Designing a helical minibinder for a surface rich in arginine and lysine

Arginine and lysine pose a double problem for a binder: each ends in a positive charge that needs water or a polar partner, yet carries it on a greasy stalk. Both are plentiful across the helices and loops of this site, on a DUF4890 domain-containing protein from Bacteroides sp. OF04-15BH.

Target sequence: MAALVMMSWQSMQAQNKTRERKPLTTEQKVERSVGRMTKELSLNEDQIQKITALYQEYFKSVEGLARGDEKMKEARQKLNEGIKAVLTEEQQILWKQQKTRQRPQKPQGGE

The starting binder, 78 residues long: NHNHHELARLIGRLQRILRILARRIIRTRRQIDYYEEAVIRADGDEGDEIERWIIILERRLRRYQRRFRRTERQLQAL

Predicted complex (target, then binder):
Amino acid sequence: MAALVMMSWQSMQAQNKTRERKPLTTEQKVERSVGRMTKELSLNEDQIQKITALYQEYFKSVEGLARGDEKMKEARQKLNEGIKAVLTEEQQILWKQQKTRQRPQKPQGGE
Amino acid sequence: NHNHHELARLIGRLQRILRILARRIIRTRRQIDYYEEAVIRADGDEGDEIERWIIILERRLRRYQRRFRRTERQLQAL
Repeated sequence: MAALVMMSWQSMQAQNKTRERKPLTTEQKVERSVGRMTKELSLNEDQIQKITALYQEYFKSVEGLARGDEKMKEARQKLNEGIKAVLTEEQQILWKQQKTRQRPQKPQGGE
Repeated sequence: NHNHHELARLIGRLQRILRILARRIIRTRRQIDYYEEAVIRADGDEGDEIERWIIILERRLRRYQRRFRRTERQLQAL
């Protein structure tokens, strides 16, 4: 478990260095999202595989959509319901707590 | 002579501007990636607000990219 999370994190770091001027690929986004969730919720291998497939489906479904498209909200809702179905009740409680704790702030200025 | 030194200073300034813009482009892309992950976790109105922040960052990124290209052209013209 720890070695898989470490390897995913290291892969994301190396890819970020080689793509400093380019956006992340879908594969990089999936690895980041699943790696974070695995660490935070202590996912087992079966959960990792199922949730990976759910993120892959999500990113495929939103590819090419305009920012703010209602289908993006629908895709997020579908993803979140799918993840809840994979998680235990205890993991679902932790997941809700993490979402509240990690609420982002408005980005600061630019030049 | 004066012209040699002035040209060298201009080239150095343009190269410095390119490096600054490149770093800002990279930073802004990382910010967009962060908020794109955050919006997935958000619900309802919070998600809409994060989407608006991403739009602002994407506009900022485009401004930096345009400035970068203009500065490149200035340097190439020397």

All structures and binding outcomes here are computer predictions, not measurements. Each design mutates the baseline, meaning the best binder so far, and its mutations carry forward only if predicted binding improves.

1. Does E51R improve predicted binding to the target? Result: No, it is a regression. In the starting binder, E51 on the second helix rests against target R67 and forms salt bridges with target R67 and R76. With arginine there, the binder has no reliable pose, plausibly because the charge reversal turns attraction into repulsion. The baseline keeps E51.

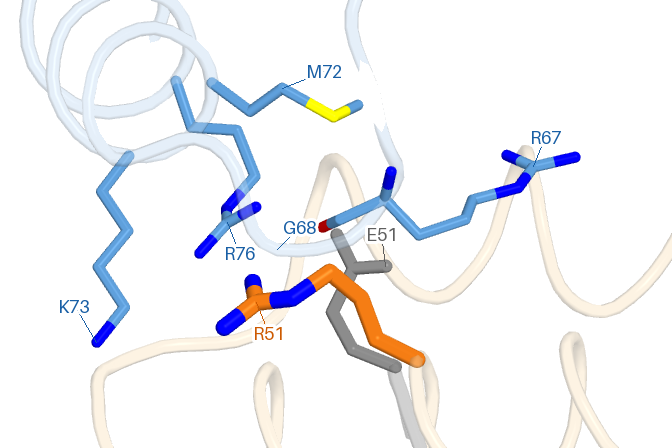
E51R near target R67, K73 and R76, with the old side chain in gray, the new one in orange and target residues in blue. These views use one predicted model apiece and draw its polar contacts as dashes; only those that persist from model to model count as bonds in the text.

2. Does R29Y+E51D compromise binding? Result: No, predicted binding is intact, though no better. On the first helix, binder R29 touches only target R21, whereas tyrosine also covers K22 and P23. The shorter acid at binder position 51 keeps its salt bridge to target R76 but loses R67. A gain and a loss may be cancelling, and neither mutation is kept.

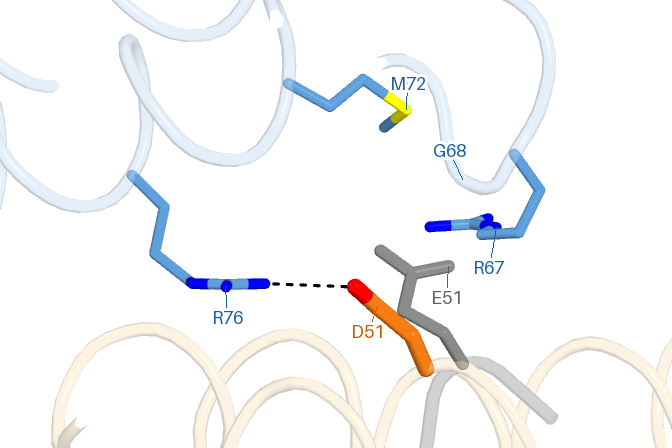
E51D beside target R67, G68, M72 and R76.

3. Is E36H+E46M+D48E bad news for binding? Result: Yes, the prediction is bad news. Binder E36, E46 and D48 pair with target R67, R103 and K73, respectively, and each salt bridge disappears. The new methionine lies against target R103 and P104, while the histidine and glutamate only graze the surface. Lost charge pairing is a likely cause, though no single mutation can be blamed. The baseline stands.

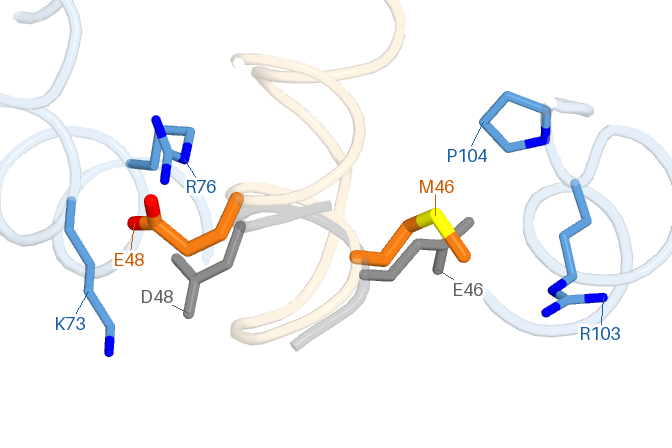
E46M+D48E with target K73, R76, R103 and P104.

4. Is R29Y+Y64P expected to keep, gain or lose binding? Result: It is likely to keep it. Binder Y29 again spreads over target R21, K22 and P23. On the second helix, proline gives up the packing and backbone hydrogen bond that binder Y64 makes with target E111. Proline also tends to strain helices, yet the pair shows no net cost. Neither mutation carries forward.

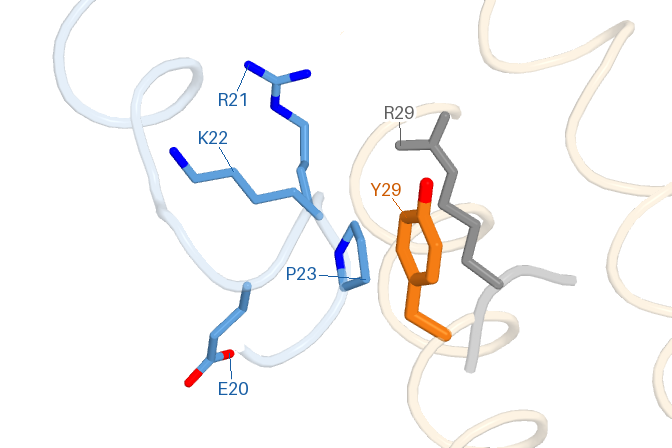
R29Y alongside target E20, R21, K22 and P23.

5. What is the expected outcome of Y34W+E46D relative to the baseline? Result: Binding is likely comparable. Binder Y34 sits against target P104, which the bulkier tryptophan only brushes. Aspartate at binder position 46 retains the salt bridge to target R103, suggesting that charge matters more than reach there. The baseline is unchanged.

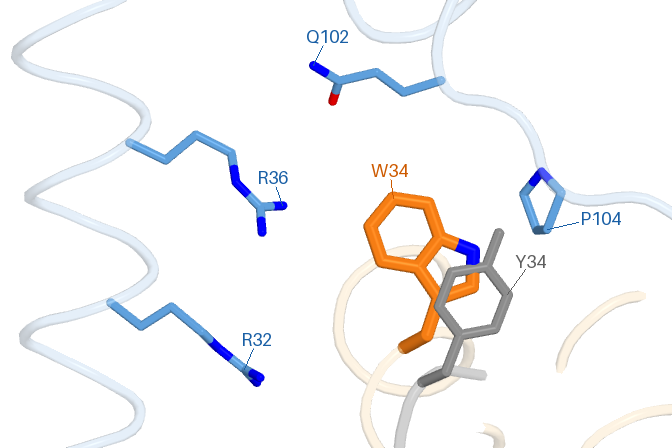
Y34W among target R32, R36, Q102 and P104.

6. Does V39R+R41M raise, lower or preserve binding? Result: It raises predicted binding. On the first helix, binder R41 sits near the like charge of target R36. Methionine instead nestles against target Y55, L79, W95 and K99, and its backbone hydrogen-bonds to N80 and K99. Binder V39 hardly reaches target R76; arginine adds a backbone hydrogen bond to it but brings positive charge near target R67 and R76. Covering the hydrophobic patch plausibly outweighs that repulsion, although neither mutation is tested alone. Both enter the baseline.

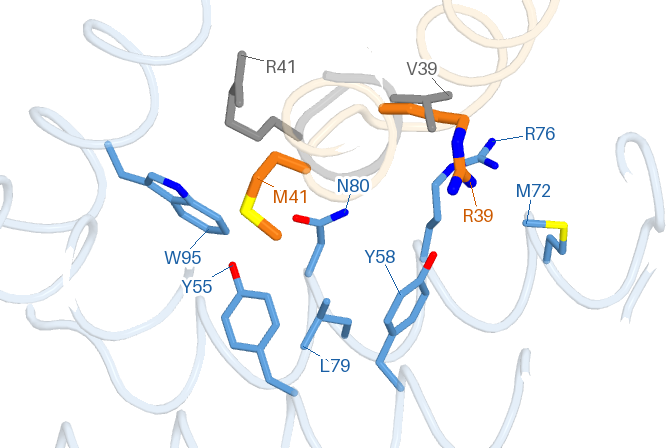
V39R+R41M with target Y55, R76, L79, N80 and W95.

7. Does A22N represent an improvement? Result: No, predicted binding is neither better nor worse. Binder A22, on the first helix, has no lasting contact with the target, and asparagine only skims target Q15 and N16. That seems too little to matter, and alanine stays.

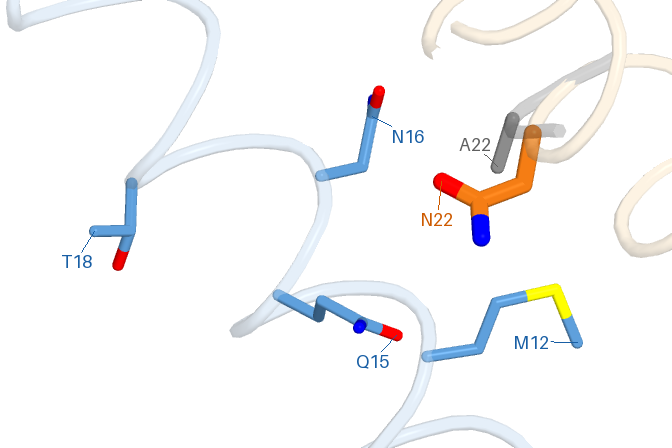
A22N near target M12, Q15, N16 and T18.

8. Is binding compromised by R30W+Y34L+R39F? Result: No, it is predicted to stay about level. Binder position 30 holds no steady contact with either side chain. Leucine loses the tyrosine's packing on target P104 and its hydrogen bond to the Q102 backbone. Phenylalanine removes a positive charge and leans on target M72 and R76, but binder D45 and D48 lose salt bridges to target K73 and R76. These effects may offset one another, and the baseline stands.

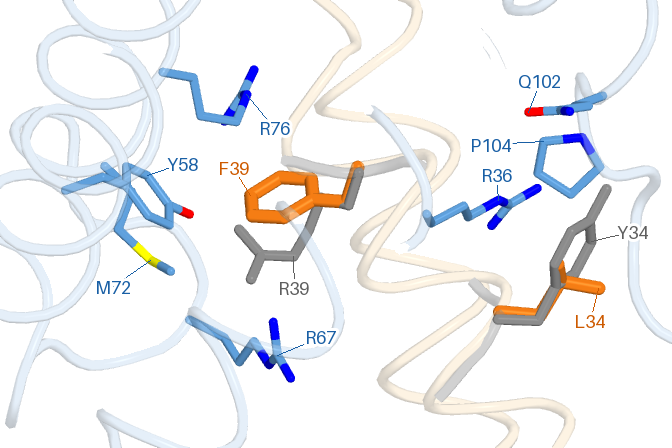
Y34L+R39F with target R36, M72, R76, Q102 and P104.

9. Would I40Q be bad news for the binder? Result: Yes, predicted binding is far worse. Binder I40, on the first helix, presses against target Y58 and F59, while its backbone hydrogen-bonds to target N80. The glutamine variant cannot be placed with confidence. A polar amide is probably a poor substitute for a branched hydrocarbon against these aromatic rings, and I40 stays.

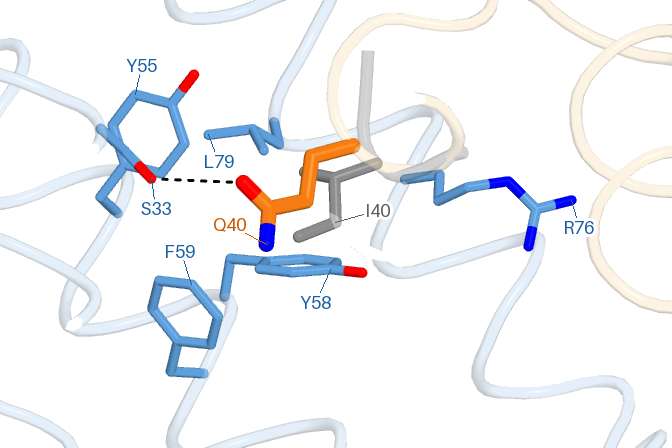
I40Q beside target Y55, Y58, F59 and L79.

10. Should we expect A22N+I26D+R29Y to keep, gain or lose binding? Result: It is likely to gain binding. Tyrosine removes binder R29's like charge beside target R21, keeps the packing and adds a hydrogen bond to that residue's backbone. Binder position 22 goes from no stable contact to grazing target R19, and position 26 has none before or after. Neither A22N nor R29Y gave a gain in earlier designs, so the benefit may come from the aspartate's charge near a basic loop, or from the combination. All three join the baseline.

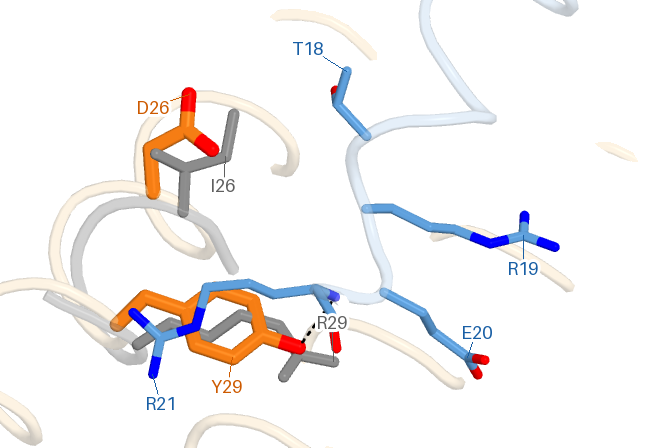
I26D+R29Y along target T18, R19, E20 and R21.

11. How is E37S+I40V+M41F expected to compare with the baseline? Result: Binding is likely to be severely impaired. Binder E37 hydrogen-bonds to target S33 and Y55, while binder I40 and M41 cover the hydrophobic patch. No dependable pose emerges for the variant. Shortening two side chains while swapping flexible methionine for a rigid ring may spoil the fit, but the effects cannot be separated. All three are discarded.

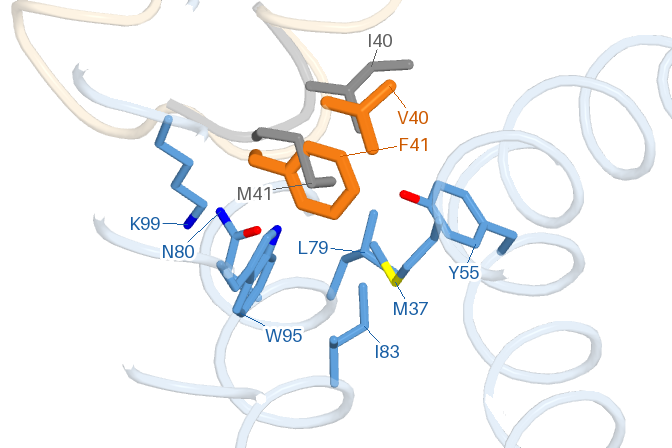
I40V+M41F, laid onto the earlier design's pose, with target Y55, L79, W95 and K99.

12. On the present baseline, does I40Q raise, lower or preserve binding? Result: It lowers predicted binding. This time there is a pose to inspect: glutamine still touches target Y58 but loses F59, and binder M41 loses target Y55. Binder E36 and E37 gain salt bridges to target R67 and R36, apparently without making up the difference. This again suggests a need for nonpolar packing, and isoleucine remains.

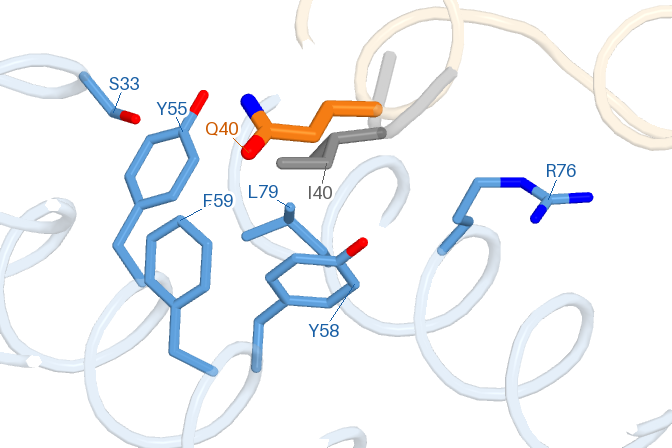
I40Q with target Y55, Y58, F59 and R76.

13. Is E37A+I40Y+E51A an improvement? Result: No, it is a large predicted regression. The alanines remove the acids that hydrogen-bond to target S33 and Y55 and pair with target R67. Tyrosine puts a larger ring where isoleucine meets target Y58 and F59. With no trustworthy pose, lost polar contacts and crowding are only plausible explanations. The baseline holds.

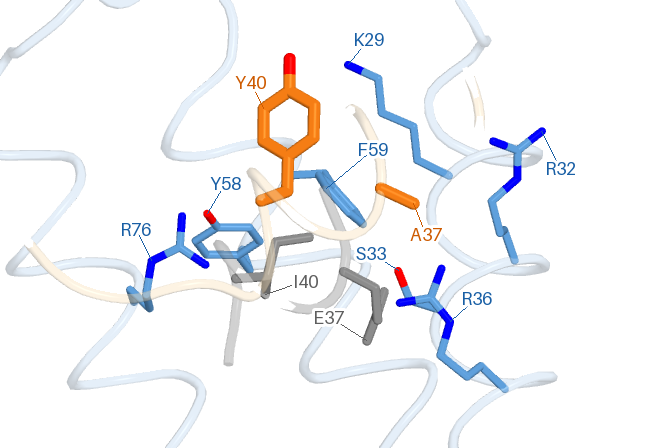
E37A+I40Y among target S33, R36, Y58 and F59.

14. Does G47E+Y64R+E72Y compromise binding? Result: Yes, predicted binding is badly compromised. All three sit on the second helix. Glutamate gains a salt bridge to target R76, which glycine scarcely touches, but binder D45 and D48 lose theirs to target K73 and R76. Arginine loosens binder position 64's contact with target E111. Binder position 72 trades packing on target W9 and a salt bridge to R19 for packing and a hydrogen bond with target Q13. The losses may outweigh the gains, though the culprit is unclear. None is kept.

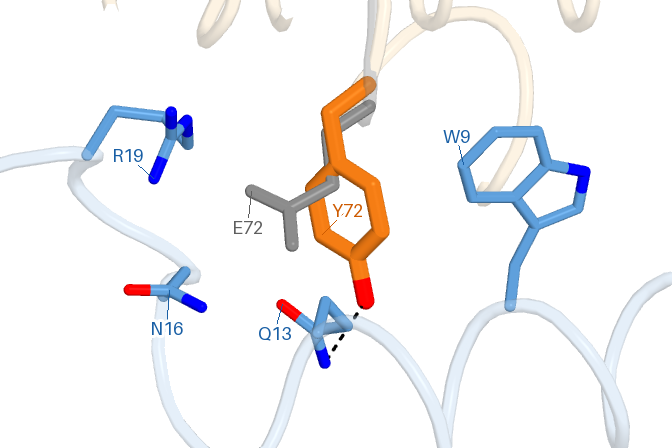
E72Y near target W9, Q13, N16 and R19.

15. Is E72D bad news for binding? Result: No, the prediction is neither good nor bad. The shorter acid loses both target W9 and R19 at no evident cost. Losing those contacts is therefore unlikely to explain the previous design's drop by itself. The baseline retains E72.

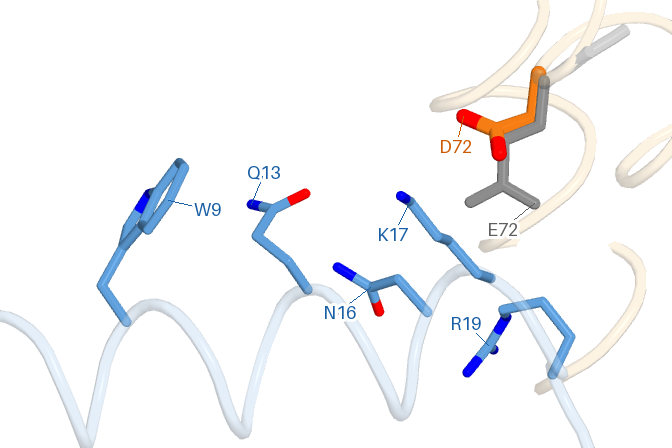
E72D near target W9, Q13, K17 and R19.

16. Is L7M expected to keep, gain or lose binding? Result: It is likely to keep it. Binder L7, early in the first helix, only brushes target M1, and methionine finds no regular partner. There seems little to lose here, and leucine stays.

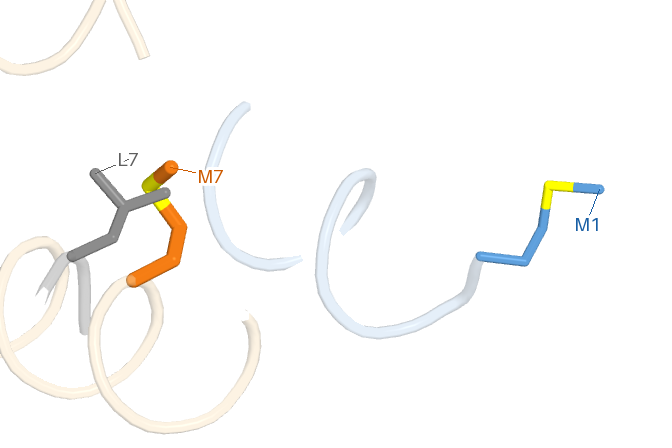
L7M and target M1.

17. What outcome is expected for L7Y relative to the baseline? Result: Binding is likely comparable. Tyrosine also gives up the faint contact with target M1 without making a lasting one, which suggests that this position lies outside the working interface. It is not carried forward.

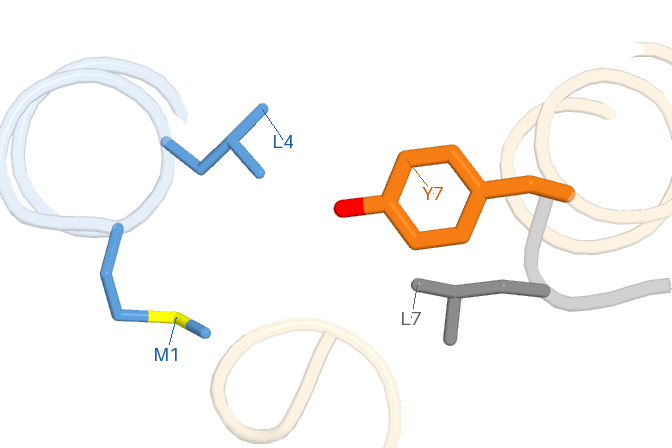
L7Y with target M1 and L4.

18. Does R39Q raise, lower or preserve binding? Result: It raises predicted binding. Binder R39 makes a backbone hydrogen bond to target R76 but also sets a like charge beside it. Neutral glutamine packs against that arginine instead. The pose shifts too: binder L18 and N22 engage target T18, R19 and E20, while binder Y29 leaves target R21. Relief of repulsion may help, but the design carrying neutral phenylalanine here gained nothing, so glutamine's fit or the new pose may also matter. R39Q enters the baseline.

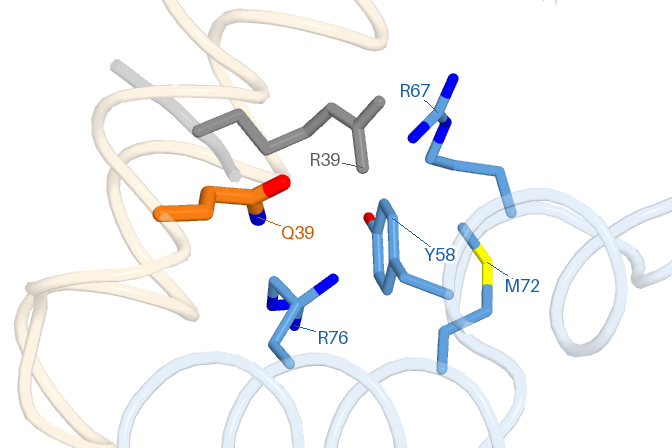
R39Q beside target Y58, R67, M72 and R76.

19. Does R27F improve binding? Result: No, predicted binding is neither better nor worse. Neither arginine nor phenylalanine at this first-helix position stays in contact with the target, which probably explains why such different chemistry has so little effect. The baseline keeps R27.

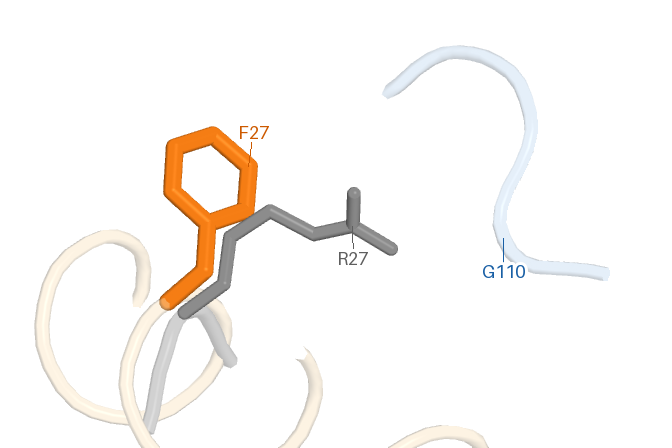
R27F and target G110.

The best design overall is design 18, which carries A22N+I26D+R29Y+V39Q+R41M relative to the start. It is predicted to bind far better than the starting binder, and its interface is modelled with confidence.

Final sequence: NHNHHELARLIGRLQRILRILNRRIDRTYRQIDYYEEAQIMADGDEGDEIERWIIILERRLRRYQRRFRRTERQLQAL

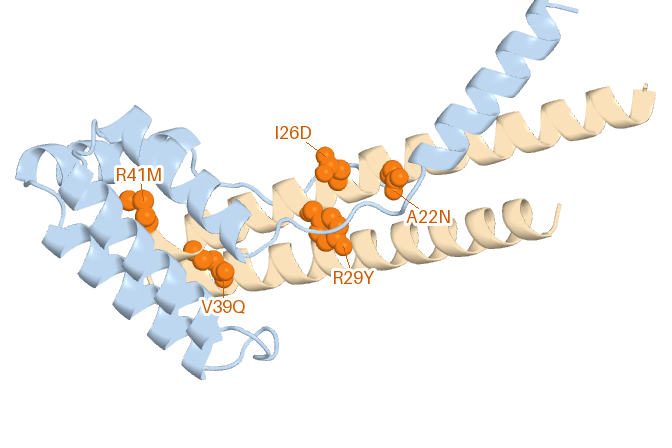
The whole final complex, with the target in pale blue, the binder in pale orange and side chains that differ from the start as orange spheres.

What does this target want from a binder? The predictions favor a hydrophobic anchor surrounded by acidic and neutral side chains. In the final pose, binder I40 packs on target Y55, L79, N80 and W95, and binder M41 on target W95 and K99. Every design that replaces I40 fares worse, although only glutamine is tested alone. Next door, at binder position 39, glutamine is favored over arginine.

Around the anchor, the predictions favor acids facing the target's positive charges. Binder E36 and E58 pair with target R67, binder E46 with target K99 and R103, and binder D48 with target K73. Binder E51 lies against target R67, and binder E37 hydrogen-bonds to target S33 and Y55.

The target's loops supply the flanks. Binder Y34, Y35 and W53 cover the proline-rich stretch from target P104 to P107, although Y34 appears replaceable and the other two are untested. Binder N22, D26 and Y29, favored as a set, line target R19 to P23. Binder positions 7 and 27 seem indifferent to the changes tried.

The predictions argue against a positive charge at binder position 39 or 51, and probably 41, against stripping several salt bridges at once, and above all against a polar side chain in place of I40.